A leucine near the start of a helix is the landmark of this site on Helicobacter RimP, a ribosome maturation factor. Beside it runs a strand with an accessible backbone edge, and a phenylalanine-bearing tail lies nearby. The design is a 77-residue minibinder. All structures and binding effects here were computed, and none was measured.

Target: MIESSLEAQIAKLAQSMGFVLYDIAWVKENEQNILRVSLTKPYDDSKALRPHITLDECALFSTALSPLLDVALKQSQAYHLEVSSPGLERTLKKPQHFALSIGEEVCVTLKDKSVIEGILCACDEESISLENAPNIPLAEIKKVKTLFRFNA

Starting binder: QDELEKVLKIYGIDKIFDDLDIIRKFKRRDDDDDDDDDDYRYVYEFEFNILDTNYDVRIRLDKDSYNISASQPPEPQ

Predicted starting complex, target first:
């Protein structure tokens, strides 16, 4: 759980560096508290794609973000900062995930187990639309996952 | 098929040293039909220096993550 004002500060820092905050969450691994910050980039109209965040960019953001967190979190407990990409094939769970995945091919699994694949073209708080299937209610969706094709 | 190299290139890593350590490697033959009739899951983790800072780099090769992350190691004591 992250305070919304801190998340906004982190999102603003990302934007100032040419990035977009994809997600932020506390995670516990091997008894250590990890603040996991996922970054992406703005859609690039000239290339008709959303470029992938690179390892160097993750490292740069980590360096820029660390002092902000030192102040904001007061260091009441030890934690590790991890800056990551969202993943090439990922499950979309939040409105932000859908918004930042428009234009990508997705696999939608409905609660009745049927499957619809297509390009995600629109989303709002109650539905998503694929180019081949408009206005799929979120309430009928079990899972939405982006698809990545390895040069096949 | 060398999916690791493709993932590394996507994230801006052109060449990887021969000494990459595989931290976790497991096969997931998914009996869960909810969201995964999946291939194998692999987690590779390696450490390299970026601008005088050592970073633990974790790469996940599965259907839910194919991601890369950078974290600083715990402060040395």
């Amino acid at each position: 759980m992250i305070e919304s004002s801190l998340e906004a500060q982190i999102a603003k820092l990302a934007q100032s560096m040419g990035f977009v905050l994809y997600d932020i969450a506390w995670v516990k691994e091997n008894e250590q508290n990890i603040l996991r910050v996922s970054l992406t980039k703005p859609y690039d109209d000239s290339k008709a794609l959303r470029p992938h965040i690179t390892l160097d960019e993750c490292a740069l953001f980590s360096t820029a973000l660390s002092p902000l967190l030192d102040v904001a979190l007061k260091q009441s407990q030890a934690y590790h900062l991890e800056v990551s990409s969202p993943g090439l094939e990922r499950t979309l769970k939040k409105p932000q995930h859908f918004a930042l995945s428009i234009g990508e091919e997705v696999c939608v699994t409905l609660k009745d187990k049927s499957v619809i694949e297509g390009i995600l073209c629109a989303c709002d708080e109650e539905s998503i639309s694929l180019e081949n299937a408009p206005n799929i209610p979120l309430a009928e969706i079990k899972k939405v996952k982006t698809l990545f094709r390895f040069n096949a | 098929q060398d999916e690791l190299e493709k993932v590394l290139k996507i994230y801006g890593i052109d060449k990887i040293f021969d000494d990459l350590d595989i931290i976790r490697k497991f096969k997931r033959r998914d009996d869960d039909d909810d969201d995964d009739d999946d291939d194998y899951r692999y987690v590779y983790e390696f450490e390299f220096n970026i601008l005088d800072t050592n970073y633990d780099v974790r790469i996940r090769l599965d259907k839910d993550s194919y991601n890369i992350s950078a974290s600083q190691p715990p402060e040395p004591q």

In the starting model, the binder's first helix and sheet gathered around target Leu55, while its fourth strand paired with target Val83 and Ser85. Each round was built on the current lead and compared with it.

## Round 1: position 31

With binder Asp31 swapped to Met, predicted binding stayed about flat. Neither side chain made steady contact with the target from this loop. Elsewhere, binder Leu51 reached target Leu60, and binder Lys63 lost its backbone hydrogen bond to target Lys145. The starting design remained the lead.

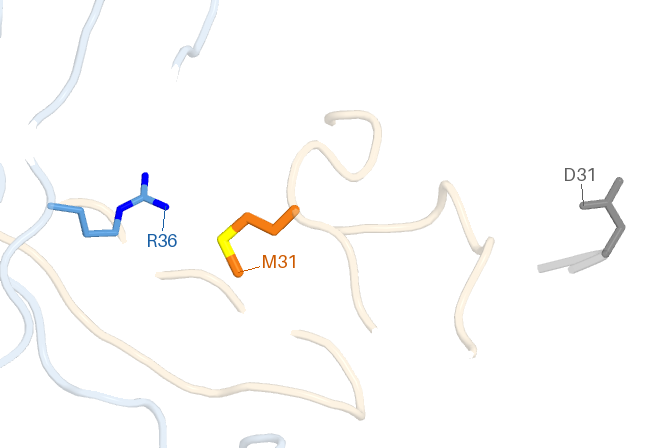
Asp31 to Met near target Arg36, with the old binder laid onto the new pose, the old side chain gray, the new one orange and the target blue. These views use one predicted model apiece and draw its polar contacts as dashes; only those that persist from model to model count as bonds in the text.

## Round 2: positions 6, 10, 11 and 70

If I had to sum up the prediction for Lys6 to Val, Ile10 to Tyr, Tyr11 to Leu and Ala70 to Trp in a word, it'd be "worse". The model no longer placed the binder with confidence.

The three original helix residues had covered target His52, Leu88, Phe148 and Phe150, with Tyr11 also hydrogen-bonding to target Ser85 and, through its backbone, Leu55. Binder Ala70 had paired with target Val83. Lost helix contacts or crowding by tryptophan could explain the result.

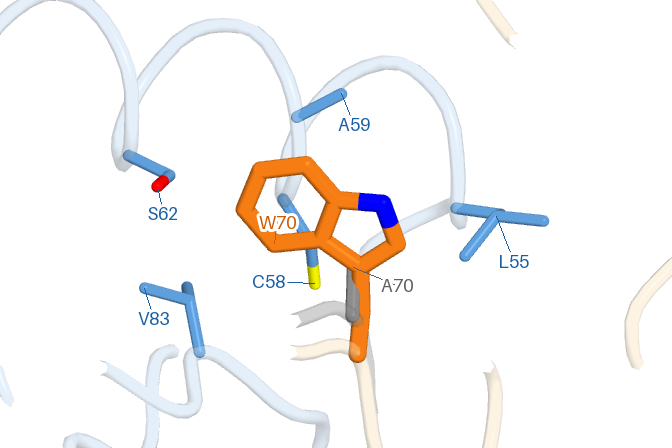
Ala70 to Trp, with target Leu55, Cys58, Ala59, Ser62 and Val83.

## Round 3: positions 11 and 50

Next came Tyr11 to Glu and Ile50 to Val, and predicted affinity worsened. Again there was no reliable bound arrangement. Glutamate would put a charge where the ring had rested against target Ser85 and Leu88, and valine shortens a side chain that had touched target Ala59. I suspect the former mattered more, but the pair was not separated.

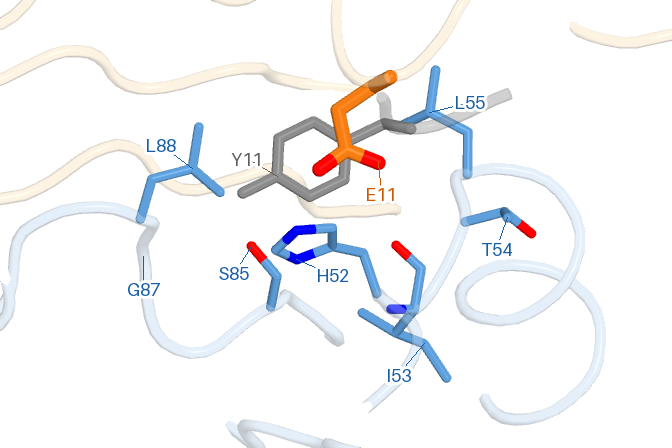
Tyr11 to Glu, with target His52, Leu55, Ser85 and Leu88.

## Round 4: position 18

For Asp18 to Asn, the computed effect on binding was neutral. This binder loop position had no lasting target contact with or without its charge. Binder Lys6 gained a hydrogen bond to the backbone of target Phe150, but the lead was unchanged.

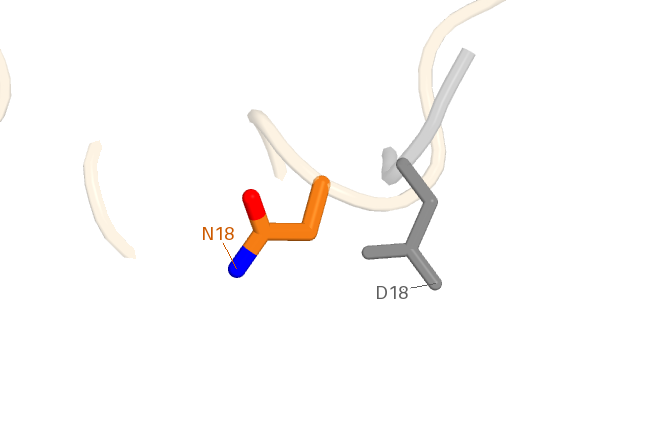
Asp18 to Asn, with no target residue close enough to draw.

## Round 5: positions 6, 64, 67 and 71

When Lys6 to Leu, Asp64 to Asn, Asn67 to Gln and Ser71 to Arg were applied, predicted binding went up. All four were carried forward.

On the binder's fourth strand, Ser71 had only rested against target Glu82. Arginine formed salt bridges with target Glu29 and Glu82 and lay along Ile34 and His80, despite the like charge of target Arg36 nearby. Binder Gln67 hydrogen-bonded to the backbone of target Ser85, which the shorter asparagine had only grazed. Binder Leu6 kept the contact with target Phe150, and Asn64 traded a salt bridge to target Lys145 for a hydrogen bond. The arginine is an attractive explanation, though the gain belongs to the set.

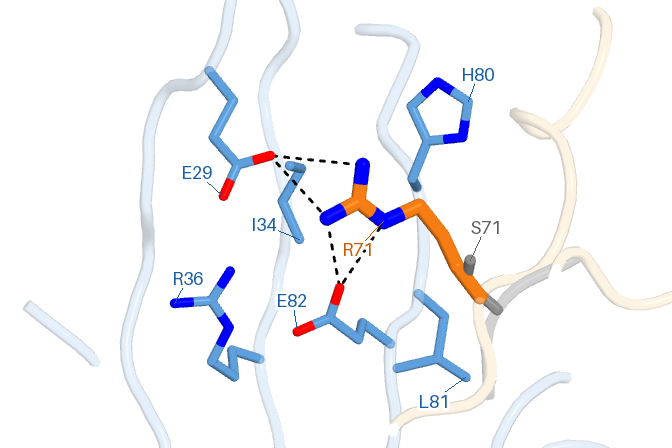
Ser71 to Arg, with target Glu29, Ile34, Arg36, His80 and Glu82.

## Round 6: positions 29, 51, 65 and 70

My verdict on Arg29 to Gln, Leu51 to Phe, Ser65 to Phe and Ala70 to Arg, going by the prediction, was "worse". Binder Ser65 had made backbone hydrogen bonds with target Leu88 and Glu89, and these disappeared with phenylalanine, which only brushed Glu89 and Arg90.

Binder Phe51 gained contact with target Ala59 and Leu60, and Arg70 added a hydrogen bond to target Ser62, while binder Tyr55 lost some of its hold on that helix. Position 29 stayed clear of the target. The lost backbone pairing may have outweighed the additions.

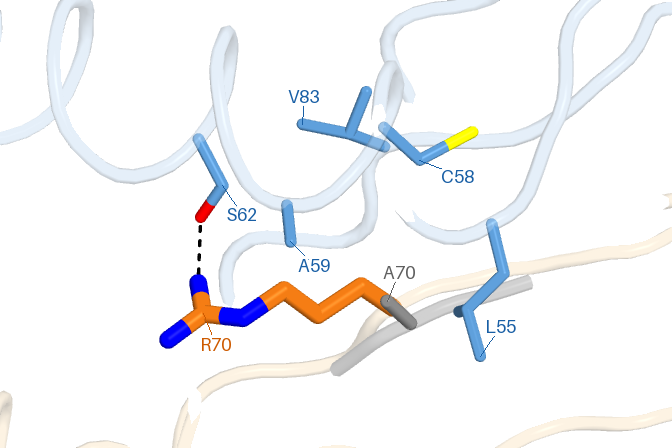
Ala70 to Arg, with target Leu55, Ala59, Ser62 and Val83.

## Round 7: position 74

Pro74 to Lys went in alone, and modelled affinity improved, making this the current lead. Proline had simply leaned on target His80. Lysine paired backbone to backbone with target Tyr79, lay against Tyr79 and Leu81, hydrogen-bonded to Ser66 and formed a salt bridge with Asp70. The binder's tail also settled against the target.

Proline has no backbone NH to donate, so replacing it probably let the strand pairing extend, while the long, positive side chain reached an acid on the target helix.

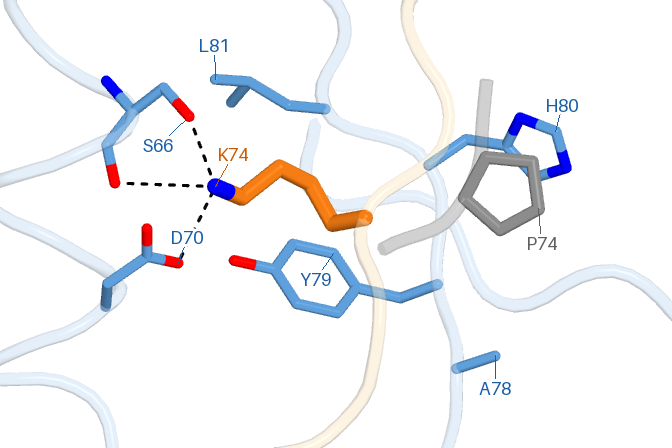
Pro74 to Lys, with target Ser66, Asp70, Tyr79, His80 and Leu81.

## Round 8: positions 13 and 71

The expected effect of Ile13 to Asp and Arg71 to Tyr was strongly unfavorable. Binder Ile13 had rested against target Leu55, and aspartate made no steady contact. Tyrosine still touched target Glu82 but gave up the salt bridges to Glu29 and Glu82. A hydrophobic contact and charge pairing went together, so either could have contributed.

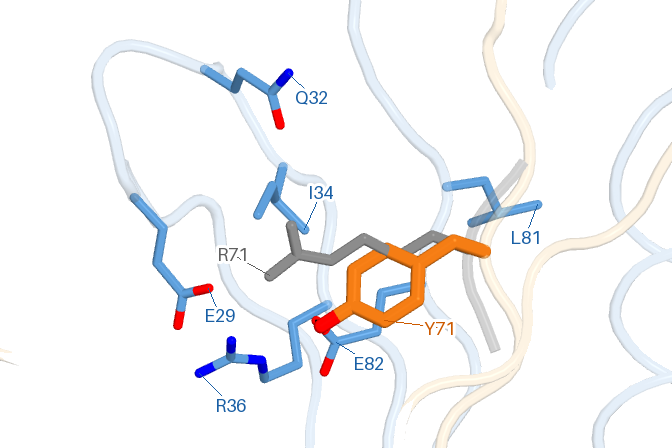
Arg71 to Tyr, with target Glu29, Ile34, Arg36 and Glu82.

## Round 9: positions 6 and 48

With Leu6 to Gln and Phe48 to Asn, predicted binding held roughly level, and the lead stayed. Glutamine left target Phe148 but kept Phe150 and hydrogen-bonded to the backbone of target Asn151. Binder Asn48 lost the old contact with target Leu55, as did binder Phe46. Either the changes offset each other or some contacts around that leucine are dispensable.

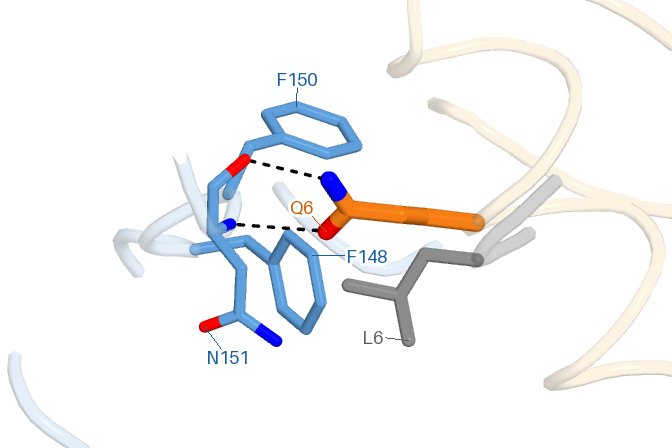
Leu6 to Gln, with target Phe148, Phe150 and Asn151.

## Round 10: positions 55 and 60

One word for the computed result of Tyr55 to Phe and Arg60 to Asp would be "better". Both joined the lead.

On the binder's third strand, Phe55 kept the ring against target Ala59 and Ser62 while giving up tyrosine's hydrogen bonds to Ala59 and Thr63. Binder Arg60 had sat near target Arg36, and aspartate removed that like-charge pairing without making a steady contact. Relief of repulsion is plausible, although neither swap was tried alone.

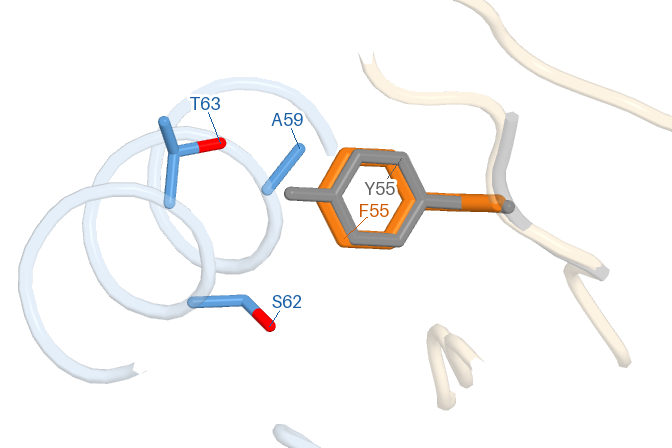
Tyr55 to Phe, with target Ala59, Ser62 and Thr63.

## Round 11: positions 10, 13, 50 and 58

This round combined Ile10 to Arg, Ile13 to Leu, Ile50 to Val and Arg58 to Lys, and predicted affinity fell sharply. Binder Arg10 hydrogen-bonded to target His52 but lost isoleucine's contact with target Leu88, which binder Tyr11 also left. Binder Val50 no longer reached target Leu60. Leu13 still met target Leu55, and position 58 had no steady contact either way. I read this as a loosening of the hydrophobic interface that new polar contacts did not repay.

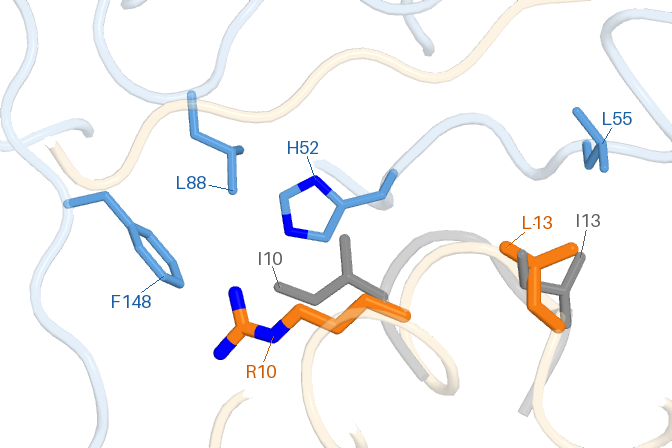
Ile10 to Arg and Ile13 to Leu, with target His52, Leu55, Leu88 and Phe148.

## Round 12: positions 65 and 68

For Ser65 to Gly and Ile68 to Val, the modelled effect was neutral, so neither was kept. Glycine preserved the backbone bonds to target Leu88 and Glu89 that had vanished with phenylalanine, suggesting that a small residue suits this loop. Valine no longer touched target Leu55 but stayed paired with target Ser85.

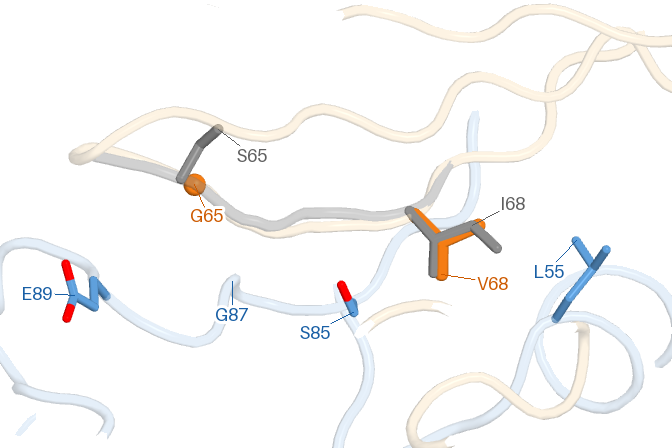
Ile68 to Val and Ser65 to Gly, with target Leu55, Ser85, Gly87 and Glu89.

## Round 13: positions 11 and 64

Once Tyr11 to Asn and Asn64 to Ile were applied, predicted binding dropped a long way. The model could not settle on a complex. Asparagine is too small to fill the ring's place beside target Ser85 and Leu88, and isoleucine cannot make the side-chain hydrogen bond to target Lys145. Either loss might be responsible.

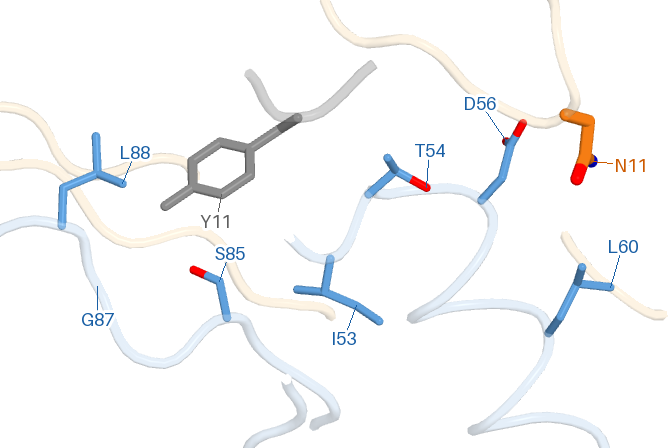
Tyr11 to Asn, with the variant laid onto the earlier design's pose, near target Thr54, Ser85 and Leu88.

## Round 14: position 71

I'd sum up the prediction for Arg71 to Trp as "worse". The ring lay against target His80 and Glu82, but the salt bridges to Glu29 and Glu82 were gone, and several hydrophobic contacts shifted elsewhere. This lone swap supports what tyrosine had suggested: the acidic patch seems to prefer a positive charge to aromatic bulk.

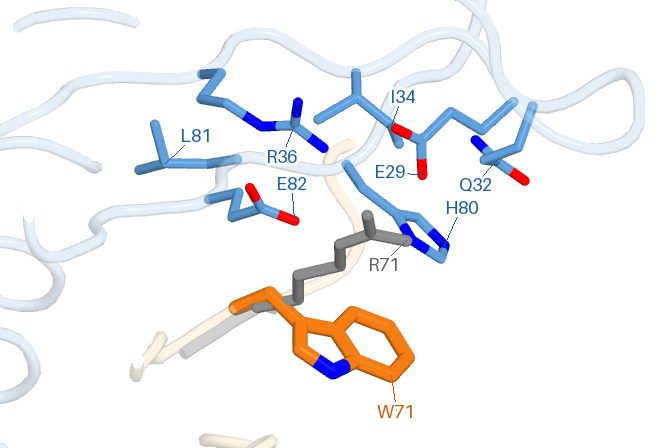
Arg71 to Trp, with target Glu29, Ile34, His80 and Glu82.

## Round 15: positions 10, 11, 69 and 74

Ile10 to Leu, Tyr11 to Arg, Ser69 to Asn and Lys74 to Leu went in together, and expected affinity worsened greatly. No trustworthy placement emerged. Leucine cannot reproduce binder Lys74's salt bridge to target Asp70, and the other swaps altered residues that had touched target Leu88, Glu82 and Ser84. As in every variant lacking binder Tyr11, other changes prevent assigning sole blame.

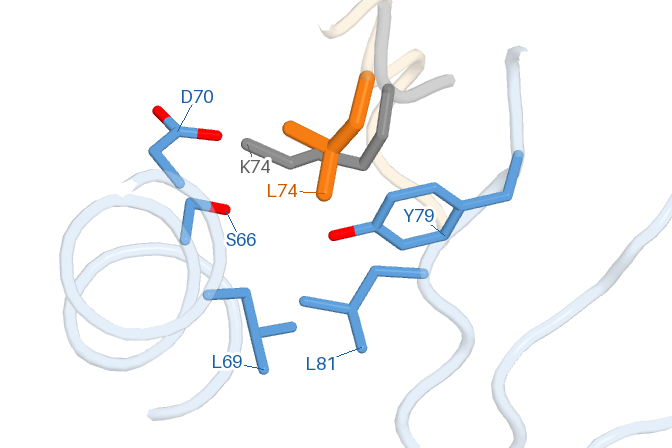
Lys74 to Leu, with target Ser66, Asp70, Tyr79 and Leu81.

## Round 16: positions 68 and 76

The predicted effect of Ile68 to Val and Pro76 to Ala was favorable, and both were kept. Valine again retained its backbone bonds to target Ser85 and lost target Leu55. In the binder's tail, alanine touched only target Gln77, whereas proline had also touched Ser76 and Ala78. The contacts don't explain the gain. Valine's earlier neutral result hints at the alanine, but that round had included another swap.

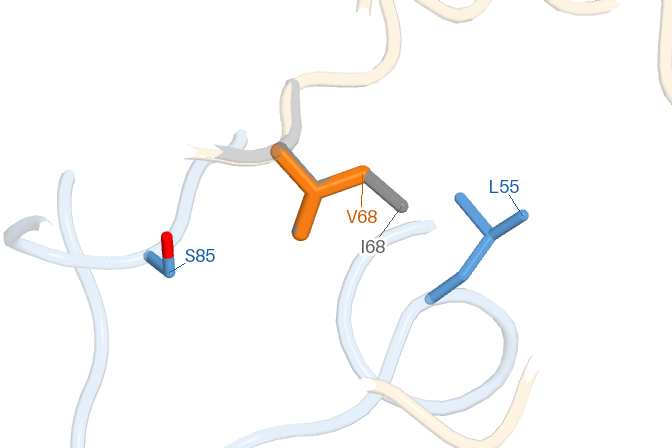
Ile68 to Val, with target Leu55 and Ser85.

## What the target wants

The round 16 design was the best overall, with a confidently modelled interface and far better predicted binding than the start.

Final binder: QDELELVLKIYGIDKIFDDLDIIRKFKRRDDDDDDDDDDYRYVYEFEFNILDTNFDVRIDLDKNSYQVSARQPKEAQ

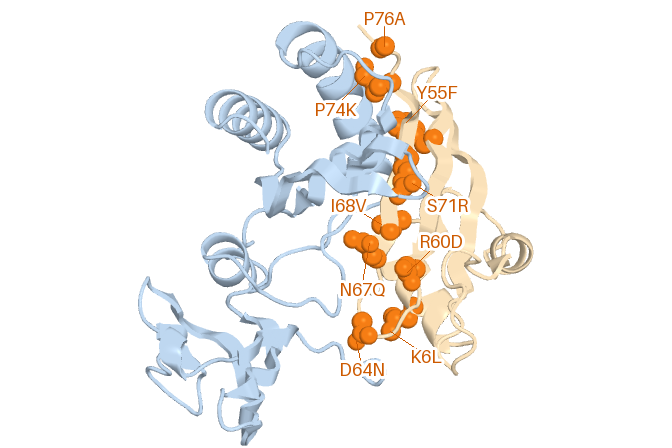
The final complex, with the target pale blue, the binder pale orange and side chains that differ from the start as orange spheres.

The predictions favor a hydrophobic face around target Leu55, Leu88, Phe148 and Phe150. Keep binder Tyr11, since every variant replacing it lost a confident placement, and keep Ile10 and Ile13 nonpolar. That evidence all comes from combined swaps. Binder positions 6 and 48 looked more forgiving, and Phe55 served against the target helix without a hydroxyl.

They also favor continuous backbone pairing from binder Ser65 to Lys74, along target Glu89 to Tyr79, with a small residue at 65 and no proline at 74. The clearest side-chain preferences are long and positive: binder Arg71 for target Glu29 and Glu82, and binder Lys74 for target Asp70. Avoid aromatics at binder positions 65 and 71, and be wary of a positive charge at binder position 60, next to target Arg36.